Fitting a nanobody to a DUF1934 protein

How does a binder grip a surface made mostly of beta strands and rich in greasy side chains? Nonpolar groups need a close fit, and any polar group buried alongside them needs a partner to replace the water it loses. That is the problem posed by this site on a DUF1934 domain-containing protein from Oscillospiraceae. All structures and effects here are predictions, and none comes from a binding measurement.

The target, possibly one domain of a longer protein: MQKDVLISITGTVISEEGVPDVIELVTAGRYYRRDGKYYIRYLESEATGFAGVTTTVKVEGERSVTLTRSGPAASRLILEHGKRHLCQYNTGLGQMMVGISGCQIHSDLGELGGELEFHYMLDVNSNLVSRNEVRISVKEANGHAEPDVYSN

The starting nanobody: QVQLVESGGGLVQAGGSLRLSCAASGSTSSIWEMGWYRQAPGKQRELVAVIVNRGDSFYADSVEGRSTISSDNAKNTVYLQLSSLKPEDTAVYYCNAKTDPFNFTSRPEEYWGQGTQVTVSS

Folding the sequences together gives this model.
């Protein structure tokens, strides 16, 4: 079953030297459950630089979060609790590997929405580059039509 | 966001050396990598060297062995040292910065400096 929802997203990038970089987004989207997993789906806007891209966040309990972007420059980011994944990065003059480690996945998502928070760390050659914190809030959109009093 | 200011260009004799500087300001904590591009008259802009935050440096074949990219994080400044300069190194050199390509919420941003002219006379 899919529901219309209001989605609030806060992404924070924390590095050692400066003011944390914070992105805040509020958008309408879809929320559904399939095979015991929760899905948060929305169309990106110019505010994120992904205009025209559909983003789907798949949540598997507190074990993993998967981000899938479709359309131009399709991409997939998999964050698994307690696991480090290596991703290839092309500098234009050579290739390197970047470590991505998921941690602190907390979810109280249910049939009416809820809260999701997760952290992940980026490293290069096992040297920490940044810590990322993402918080997503899902709330039902109020837009249900009441049944007509006279129809059937 | 991020502003980049290049300096250190000029006229130099073939076989000489030059050090280019790029000072970054603004939201510099978001910078993932910095690099140098160059564009000679009538040619396309080409990547010359890149340094990745906490990572390695990479060089185009045309400058491999005679260039060094380095950073001074305390000053938010990246340097390109060029030596054994040749007339074909004559170009406008542009500093470039890119933000985190693994940001969950936004597309990486790219920033450019105004460019600094390097002219190598024979």
């Amino acid at each position: 079953m899919q529901k219309d929802v209001l989605i609030s997203i806060t992404g924070t990038v924390i590095s050692e030297e400066g003011v944390p970089d914070v992105i805040e987004l509020v958008t309408a989207g879809r929320y559904y459950r399939r095979d015991g997993k929760y899905y948060i789906r929305y169309l990106e806007s110019e505010a994120t630089g992904f205009a025209g891209v559909t983003t789907t966040v798949k949540v598997e309990g507190e074990r993993s979060v998967t981000l899938t972007r479709s359309g131009p420059a399709a991409s997939r980011l998999i964050l698994e609790h307690g696991k480090r994944h290596l991703c290839q990065y092309n500098t234009g003059l050579g290739q390197m590997m970047v470590g991505i480690s998921g941690c602190q996945i907390h979810s109280d998502l249910g049939e009416l929405g809820g809260e999701l928070e997760f952290h992940y760390m980026l490293d290069v050659n096992s040297n920490l580059v940044s810590r990322n914190e993402v918080r997503i809030s899902v709330k039902e959109a109020n837009g249900h039509a009441e049944p007509d009093v006279y129809s059937n | 966001q991020v502003q980049l200011v290049e300096s250190g260009g000029g006229l130099v004799q073939a076989g000489g050396s030059l050090r280019l500087s790029c000072a970054a300001s603004g939201s510099t904590s978001s910078i993932w990598e910095m690099g140098w591009y160059r564009q000679a008259p009538g040619k396309q802009r080409e990547l010359v060297a890149v340094i990745v935050n906490r990572g390695d440096s990479f060089y185009a074949d045309s400058v491999e062995g005679r260039s060094t990219i380095s950073s001074d994080n305390a000053k938010n400044t990246v340097y390109l040292q060029l030596s054994s300069l040749k007339p074909e190194d004559t170009a406008v050199y542009y500093c470039n910065a890119k933000t985190d390509p693994f940001n969950f919420t936004s597309r990486p941003e790219e920033y450019w400096g105004q460019g600094t002219q390097v002219t190598v006379s024979s």

Residues are numbered sequentially along each chain, not by an antibody scheme. At the outset, the nanobody's CDR3 loop sets Phe102 and Phe104 against the target's strands, CDR1 meets the target's Tyr89, and CDR2 lies by its Met96. Every mutation is made in the nanobody, and each variant is built on and compared with the current lead, the best design so far.

1. What does asparagine in place of Gly55 do in CDR2? Affinity is expected to stay about the same. Glycine only grazes the target's Val124 and Asn125, and asparagine finds no lasting partner, so this position probably contributes little. The starting design remains the current lead.

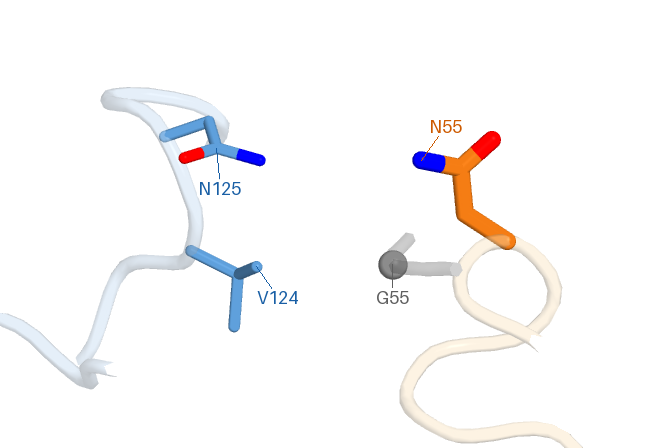
Asparagine in place of Gly55 near the target's Val124 and Asn125, with the old side chain gray, the new one orange and target residues blue. These views use one predicted model apiece and draw its polar contacts as dashes; a bond that most other predictions lack is treated as absent in the text.

2. What about arginine in place of Asn103, alanine in place of Ser106 and lysine in place of Arg107, all in CDR3? Together they are expected to enhance affinity. Asn103 hardly reaches the target, whereas arginine forms a salt bridge with the target's Asp21 and lies against its Ile23. Positions 106 and 107 keep their contacts along the target's Thr48 to Phe50. The new charge pair is a plausible cause, though no variant isolates it. All three mutations carry forward into the current lead.

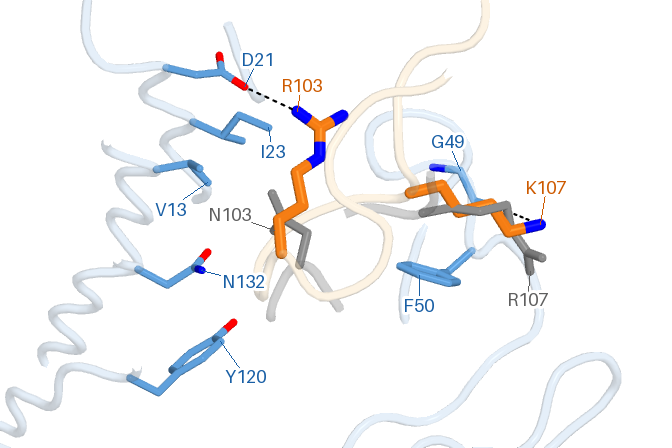
Arginine in place of Asn103 and lysine in place of Arg107, with the target's Asp21, Ile23, Gly49 and Phe50.

3. Does isoleucine in place of Val52 matter in CDR2? It is expected to make little difference. The longer side chain keeps the target's Met96 and reaches its Thr91, but the nanobody's Glu33 no longer nestles against the target's Tyr89. Gain and loss may cancel, and valine stays.

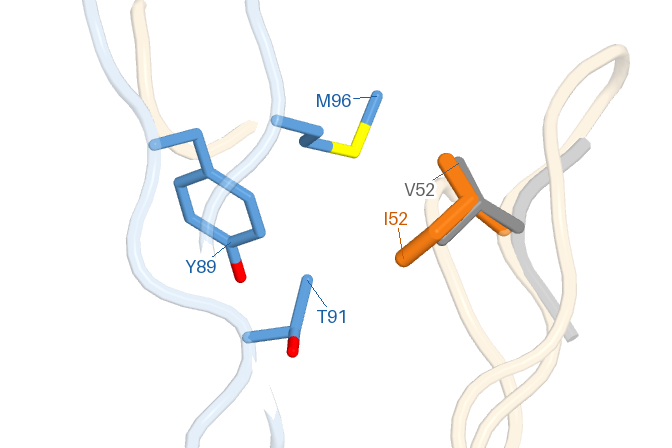
Isoleucine in place of Val52, beside the target's Tyr89, Thr91 and Met96.

4. How do threonine in place of Ser29, tyrosine in place of Glu33 and tyrosine in place of Phe102 fare? The set is expected to hurt, and is dropped. Thr29 gives up hydrogen bonds to the target's Ser15 and Gly18. Tyr33 trades a hydrogen bond with the target's Tyr89 for one to its Thr91 backbone. Tyr102 loses the target's Cys87 and Tyr89, perhaps because a hydroxyl sits poorly in this nonpolar patch. Any of these could contribute.

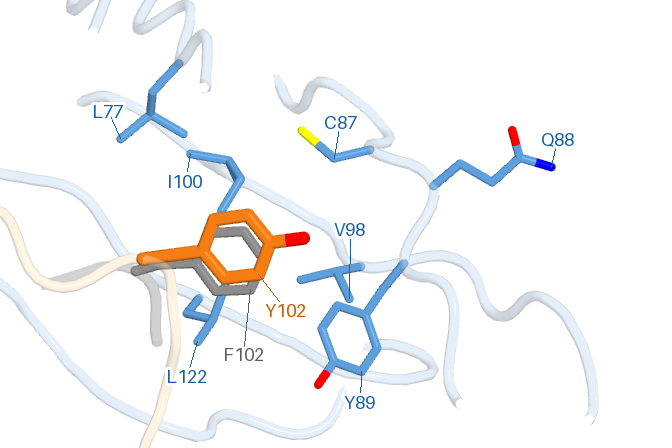
Tyrosine in place of Phe102, among the target's Cys87, Tyr89, Val98, Ile100 and Leu122.

5. What follows from glutamate in place of Ser29 in CDR1? No real change in affinity is expected. The backbone still hydrogen-bonds to the target's Ser15, while a bond to the target's Gly18 backbone gives way to one with Val19. That looks like an even trade, and serine stays.

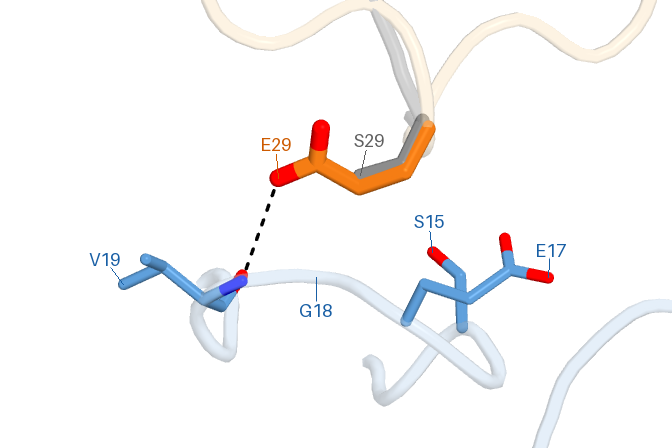
Glutamate in place of Ser29, along the target's Ser15, Glu17, Gly18 and Val19.

6. What does tyrosine in place of Glu33 do alone? It is expected to reduce affinity sharply. Glutamate rests against the target's Tyr89 and hydrogen-bonds to it, but with tyrosine the nanobody cannot be placed reliably at all. A bulky ring may be a poor substitute for that compact polar partner, although this leaves unexplained why it does less harm in variant 4. Glutamate is kept.

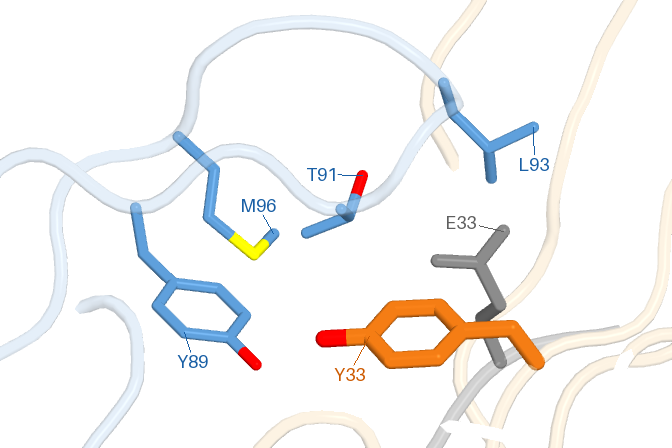
Tyrosine in place of Glu33, near the target's Tyr89, Thr91, Leu93 and Met96.

7. And valine in place of Asn53, in CDR2? Predicted affinity holds about level. Asparagine skims the target's Val124 and Val129, and valine settles against Val129. The nonpolar match is sensible but apparently too small to matter, so the current lead stands.

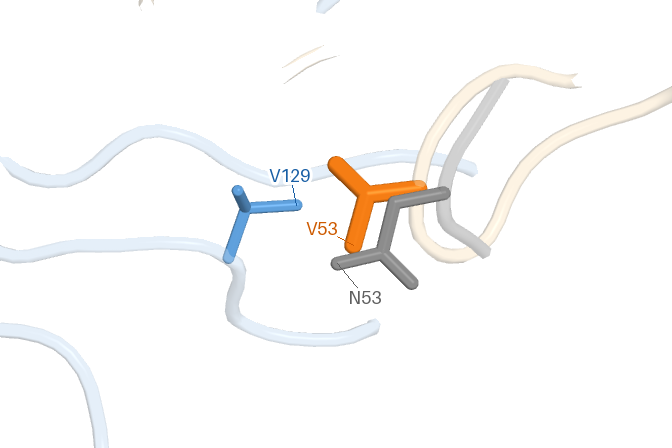
Valine in place of Asn53, next to the target's Val129.

8. How does tyrosine in place of Ser29 compare? It is expected neither to help nor to hurt. The ring leans on the target's Val19, while the hydrogen bonds to its Ser15 and Gly18 disappear. With glutamate also tolerated, this position seems permissive. Serine remains.

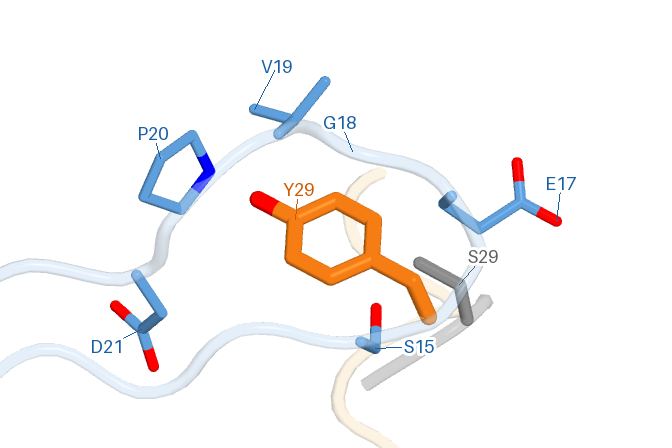
Tyrosine in place of Ser29, by the target's stretch from Ser15 to Asp21.

9. What happens with threonine in place of Phe58, aspartate in place of Pro101 and valine in place of Ala106? A large drop in affinity is expected, and no trustworthy binding arrangement emerges. In the current lead, Phe58 covers the target's loop from Thr91 to Met96, Pro101 touches its Tyr89, and Ala106 its Thr48. Removing a broad ring or putting a charge against Tyr89 could each be costly, but the causes cannot be separated. None is kept.

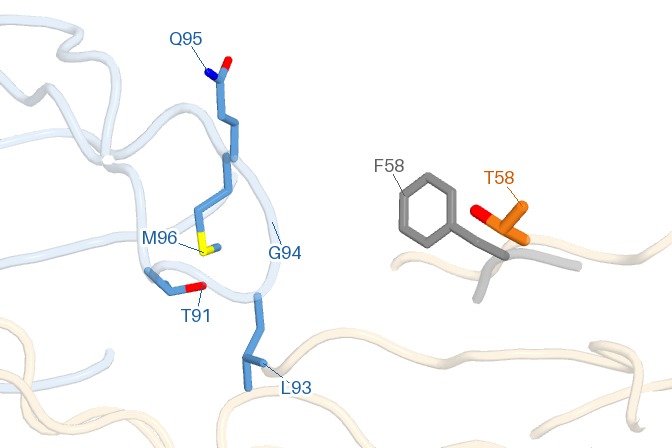
Threonine in place of Phe58, facing the target's Thr91, Leu93, Gly94, Gln95 and Met96.

10. Where do leucine in place of Arg54, tryptophan in place of Asp100 and tyrosine in place of Thr105 take the design? They are expected to reduce affinity, and are discarded. Leucine cannot make arginine's salt bridge with the target's Glu16. Trp100 exchanges hydrogen bonds to the target's Ser130 and Asn132 for contact around Val13 and Val129, and Tyr105 extends from the target's Ile23 to Gly11 and Val134. The added bulk may not repay the lost polar pairings, or may itself crowd the loop.

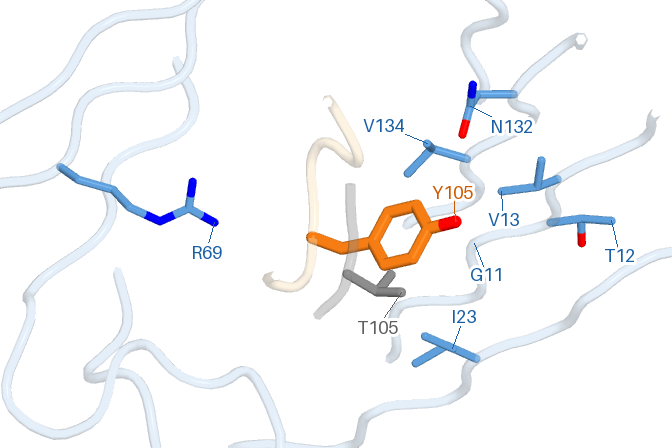
Tyrosine in place of Thr105, with the target's Gly11, Val13, Ile23 and Val134.

11. What of asparagine in place of Gly55, tyrosine in place of Phe102 and leucine in place of Phe104? This variant is expected to hurt, so the current lead stands. Tyr102 again loses the target's Cys87 and Tyr89. Leu104 keeps its backbone hydrogen bonds but exchanges the target's Val57, Val134 and Ile136 for Leu77 and Tyr120. Since Asn55 was neutral earlier, suspicion falls on the two CDR3 mutations, which may fit this greasy surface less well.

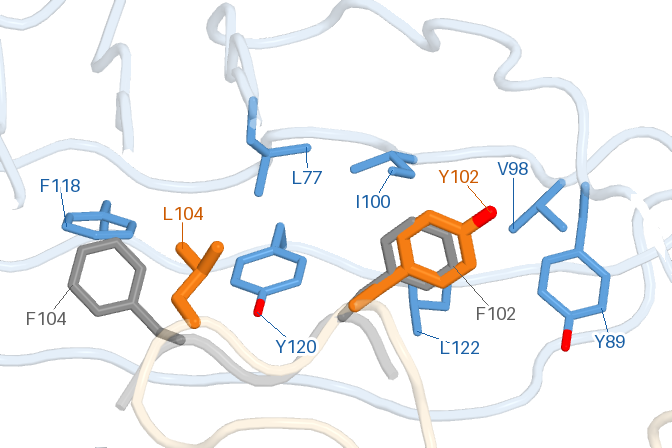
Leucine in place of Phe104 and tyrosine in place of Phe102, with the target's Leu77, Tyr89, Phe118, Tyr120 and Leu122.

12. Does asparagine in place of Asp100 change anything? Affinity is expected to be much as before. The amide keeps the hydrogen bond to the target's Ser130 and loses the one to Asn132, suggesting that neither that bond nor the negative charge is essential. Aspartate stays.

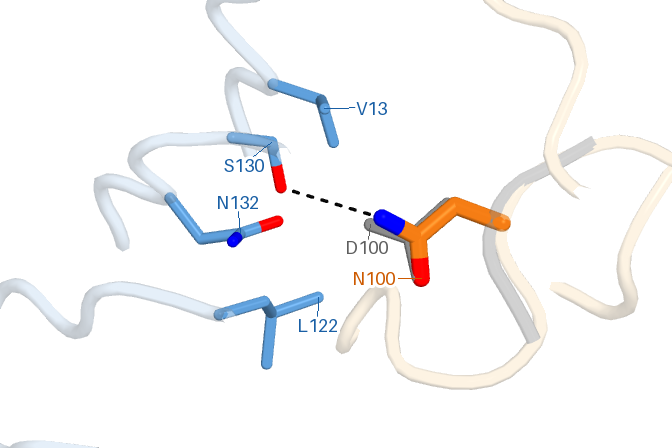
Asparagine in place of Asp100, near the target's Ser130 and Asn132.

13. How about glycine in place of Asn53, proline in place of Phe104 and arginine in place of Lys107? Lower affinity is expected, and the set is left behind. Position 53 stays marginal, and arginine holds much the same stretch of the target as lysine. Proline loses the target's Val57 and Ile136 and the backbone hydrogen bond to its Tyr120. Being small and lacking a backbone NH, proline is the likeliest culprit.

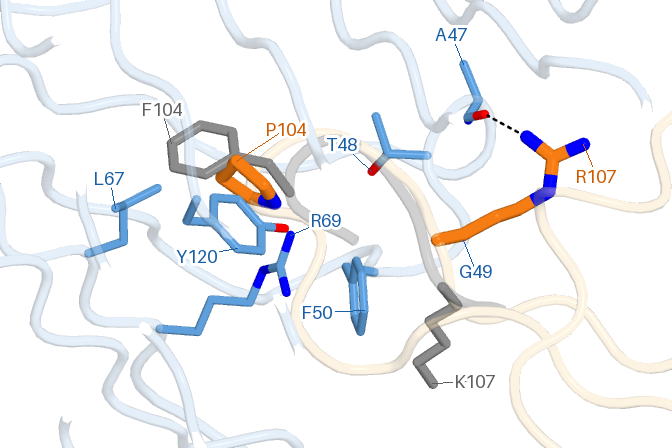
Proline in place of Phe104 and arginine in place of Lys107, with the target's Thr48, Phe50, Leu67, Arg69 and Tyr120.

14. What does proline in place of Thr105 bring? It is expected to enhance affinity. Threonine touches only the target's Ile23, whereas proline fits against Ile9, Ile23 and Leu25. Next door, the nanobody's Phe104 gains the target's Ile9 and Tyr42, although Ser29 and Asp100 lose hydrogen bonds. A compact nonpolar ring probably suits this aliphatic patch and may also stiffen the loop. This variant becomes the current lead.

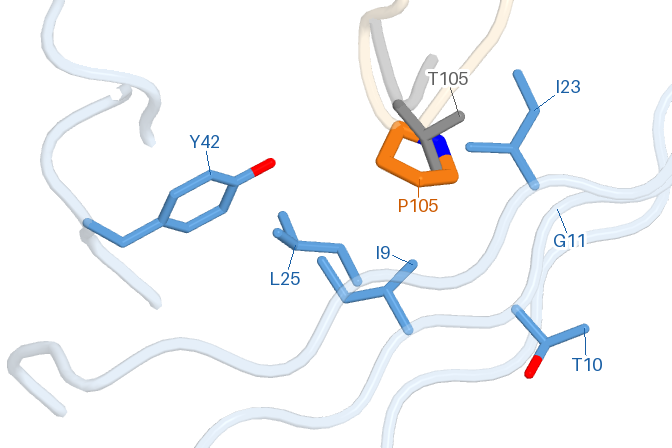
Proline in place of Thr105, beside the target's Ile9, Ile23, Leu25 and Tyr42.

15. What is the effect of alanine in place of Glu33, threonine in place of Val52 and lysine in place of Arg54? They are expected to hurt badly, and none is retained. Thr52 still meets the target's Met96, and Lys54 preserves the salt bridge with its Glu16. Alanine, however, loses hold of the target's Tyr89 entirely. Alongside variant 6, this points to Glu33, though the other mutations may share the blame.

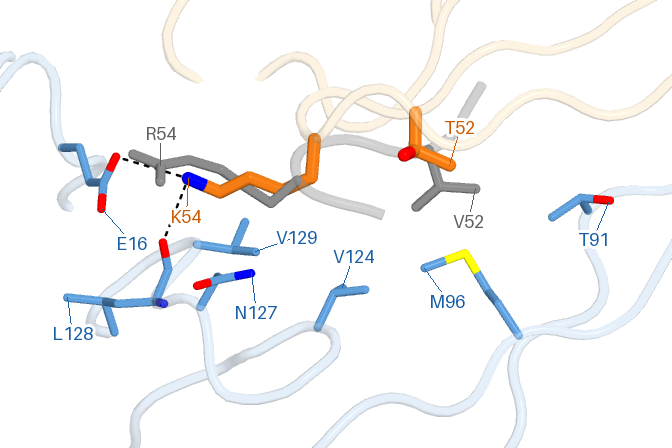
Lysine in place of Arg54 and threonine in place of Val52, with the target's Glu16, Met96 and Val129.

16. What about isoleucine in place of Gly55? Little change in affinity is expected. Like asparagine, isoleucine makes no persistent contact. The nanobody's Arg54 loses its salt bridge with the target's Glu16 without evident cost, hinting that this pair is dispensable. Glycine stays.

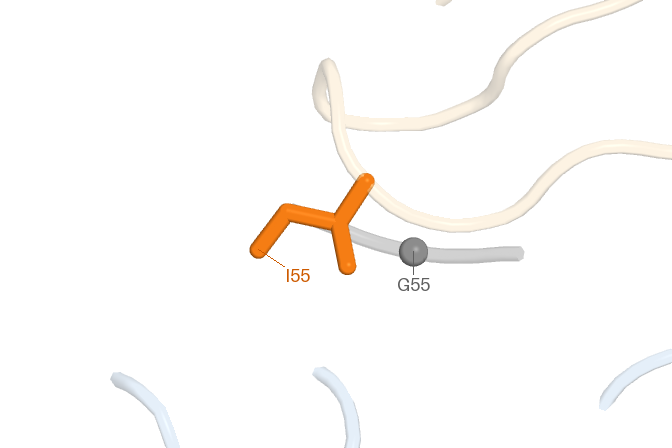
Isoleucine in place of Gly55, with the old nanobody laid onto the new pose and no target residue near enough to draw.

17. How do leucine in place of Phe58, asparagine in place of Asp100 and proline in place of Phe104 perform? The combination is expected to reduce affinity, and is set aside. Leu58 keeps most of its grip on the target's loop, and position 100 is now peripheral with either residue. Proline retains the target's Leu67 and Val134 but gives up Ile9, Tyr42, Thr55, Val57 and the hydrogen bond to Tyr120. Losing the phenyl ring's reach again seems the main cost.

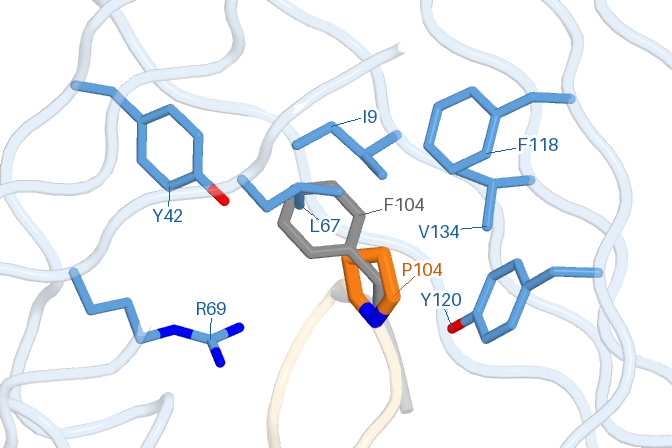
Proline in place of Phe104, among the target's Ile9, Tyr42, Leu67, Tyr120 and Val134.

The best design overall is variant 14, which carries Arg103, Pro105, Ala106 and Lys107. It is expected to bind far better than the starting nanobody, and its interface is modelled with confidence.

Its sequence: QVQLVESGGGLVQAGGSLRLSCAASGSTSSIWEMGWYRQAPGKQRELVAVIVNRGDSFYADSVEGRSTISSDNAKNTVYLQLSSLKPEDTAVYYCNAKTDPFRFPAKPEEYWGQGTQVTVSS

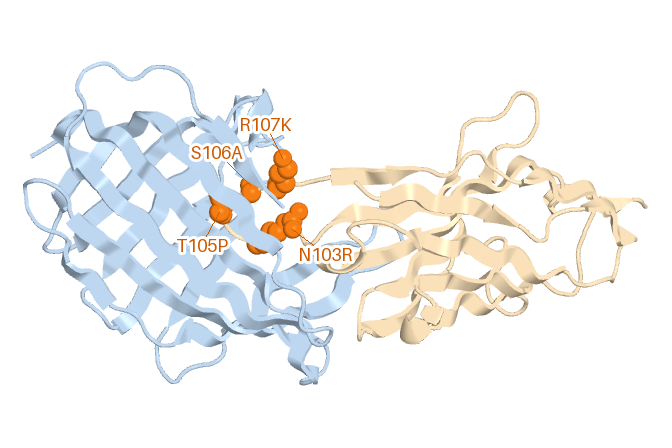
The whole final complex, with the target pale blue, the nanobody pale orange and side chains that differ from the start as orange spheres.

For this target, the predictions favor a closely fitted, nonpolar CDR3. The nanobody's Phe102 lies among the target's Tyr89, Val98 and Leu122, and Phe104 among its Ile9, Tyr42, Val57 and Leu67, both with backbone hydrogen bonds to its Tyr120. Proline at 105 suits the target's Ile9, Ile23 and Leu25, and is the only gain traced to a single mutation. Arginine at 103 adds a charge partner for the target's Asp21.

Outside CDR3, the predictions favor glutamate at 33 to pair with the target's Tyr89, and a large nonpolar side chain at 58 over the loop leading to its Met96. The nanobody's Trp32 also sits against Tyr89 but is never varied. Positions 29, 52, 53, 55 and 100 accept the single mutations tried, without predicted benefit. The clearest thing to avoid is replacing Glu33. Tyrosine at 102 and smaller residues at 58 or 104 also look unfavorable, though that evidence comes only from combined mutations.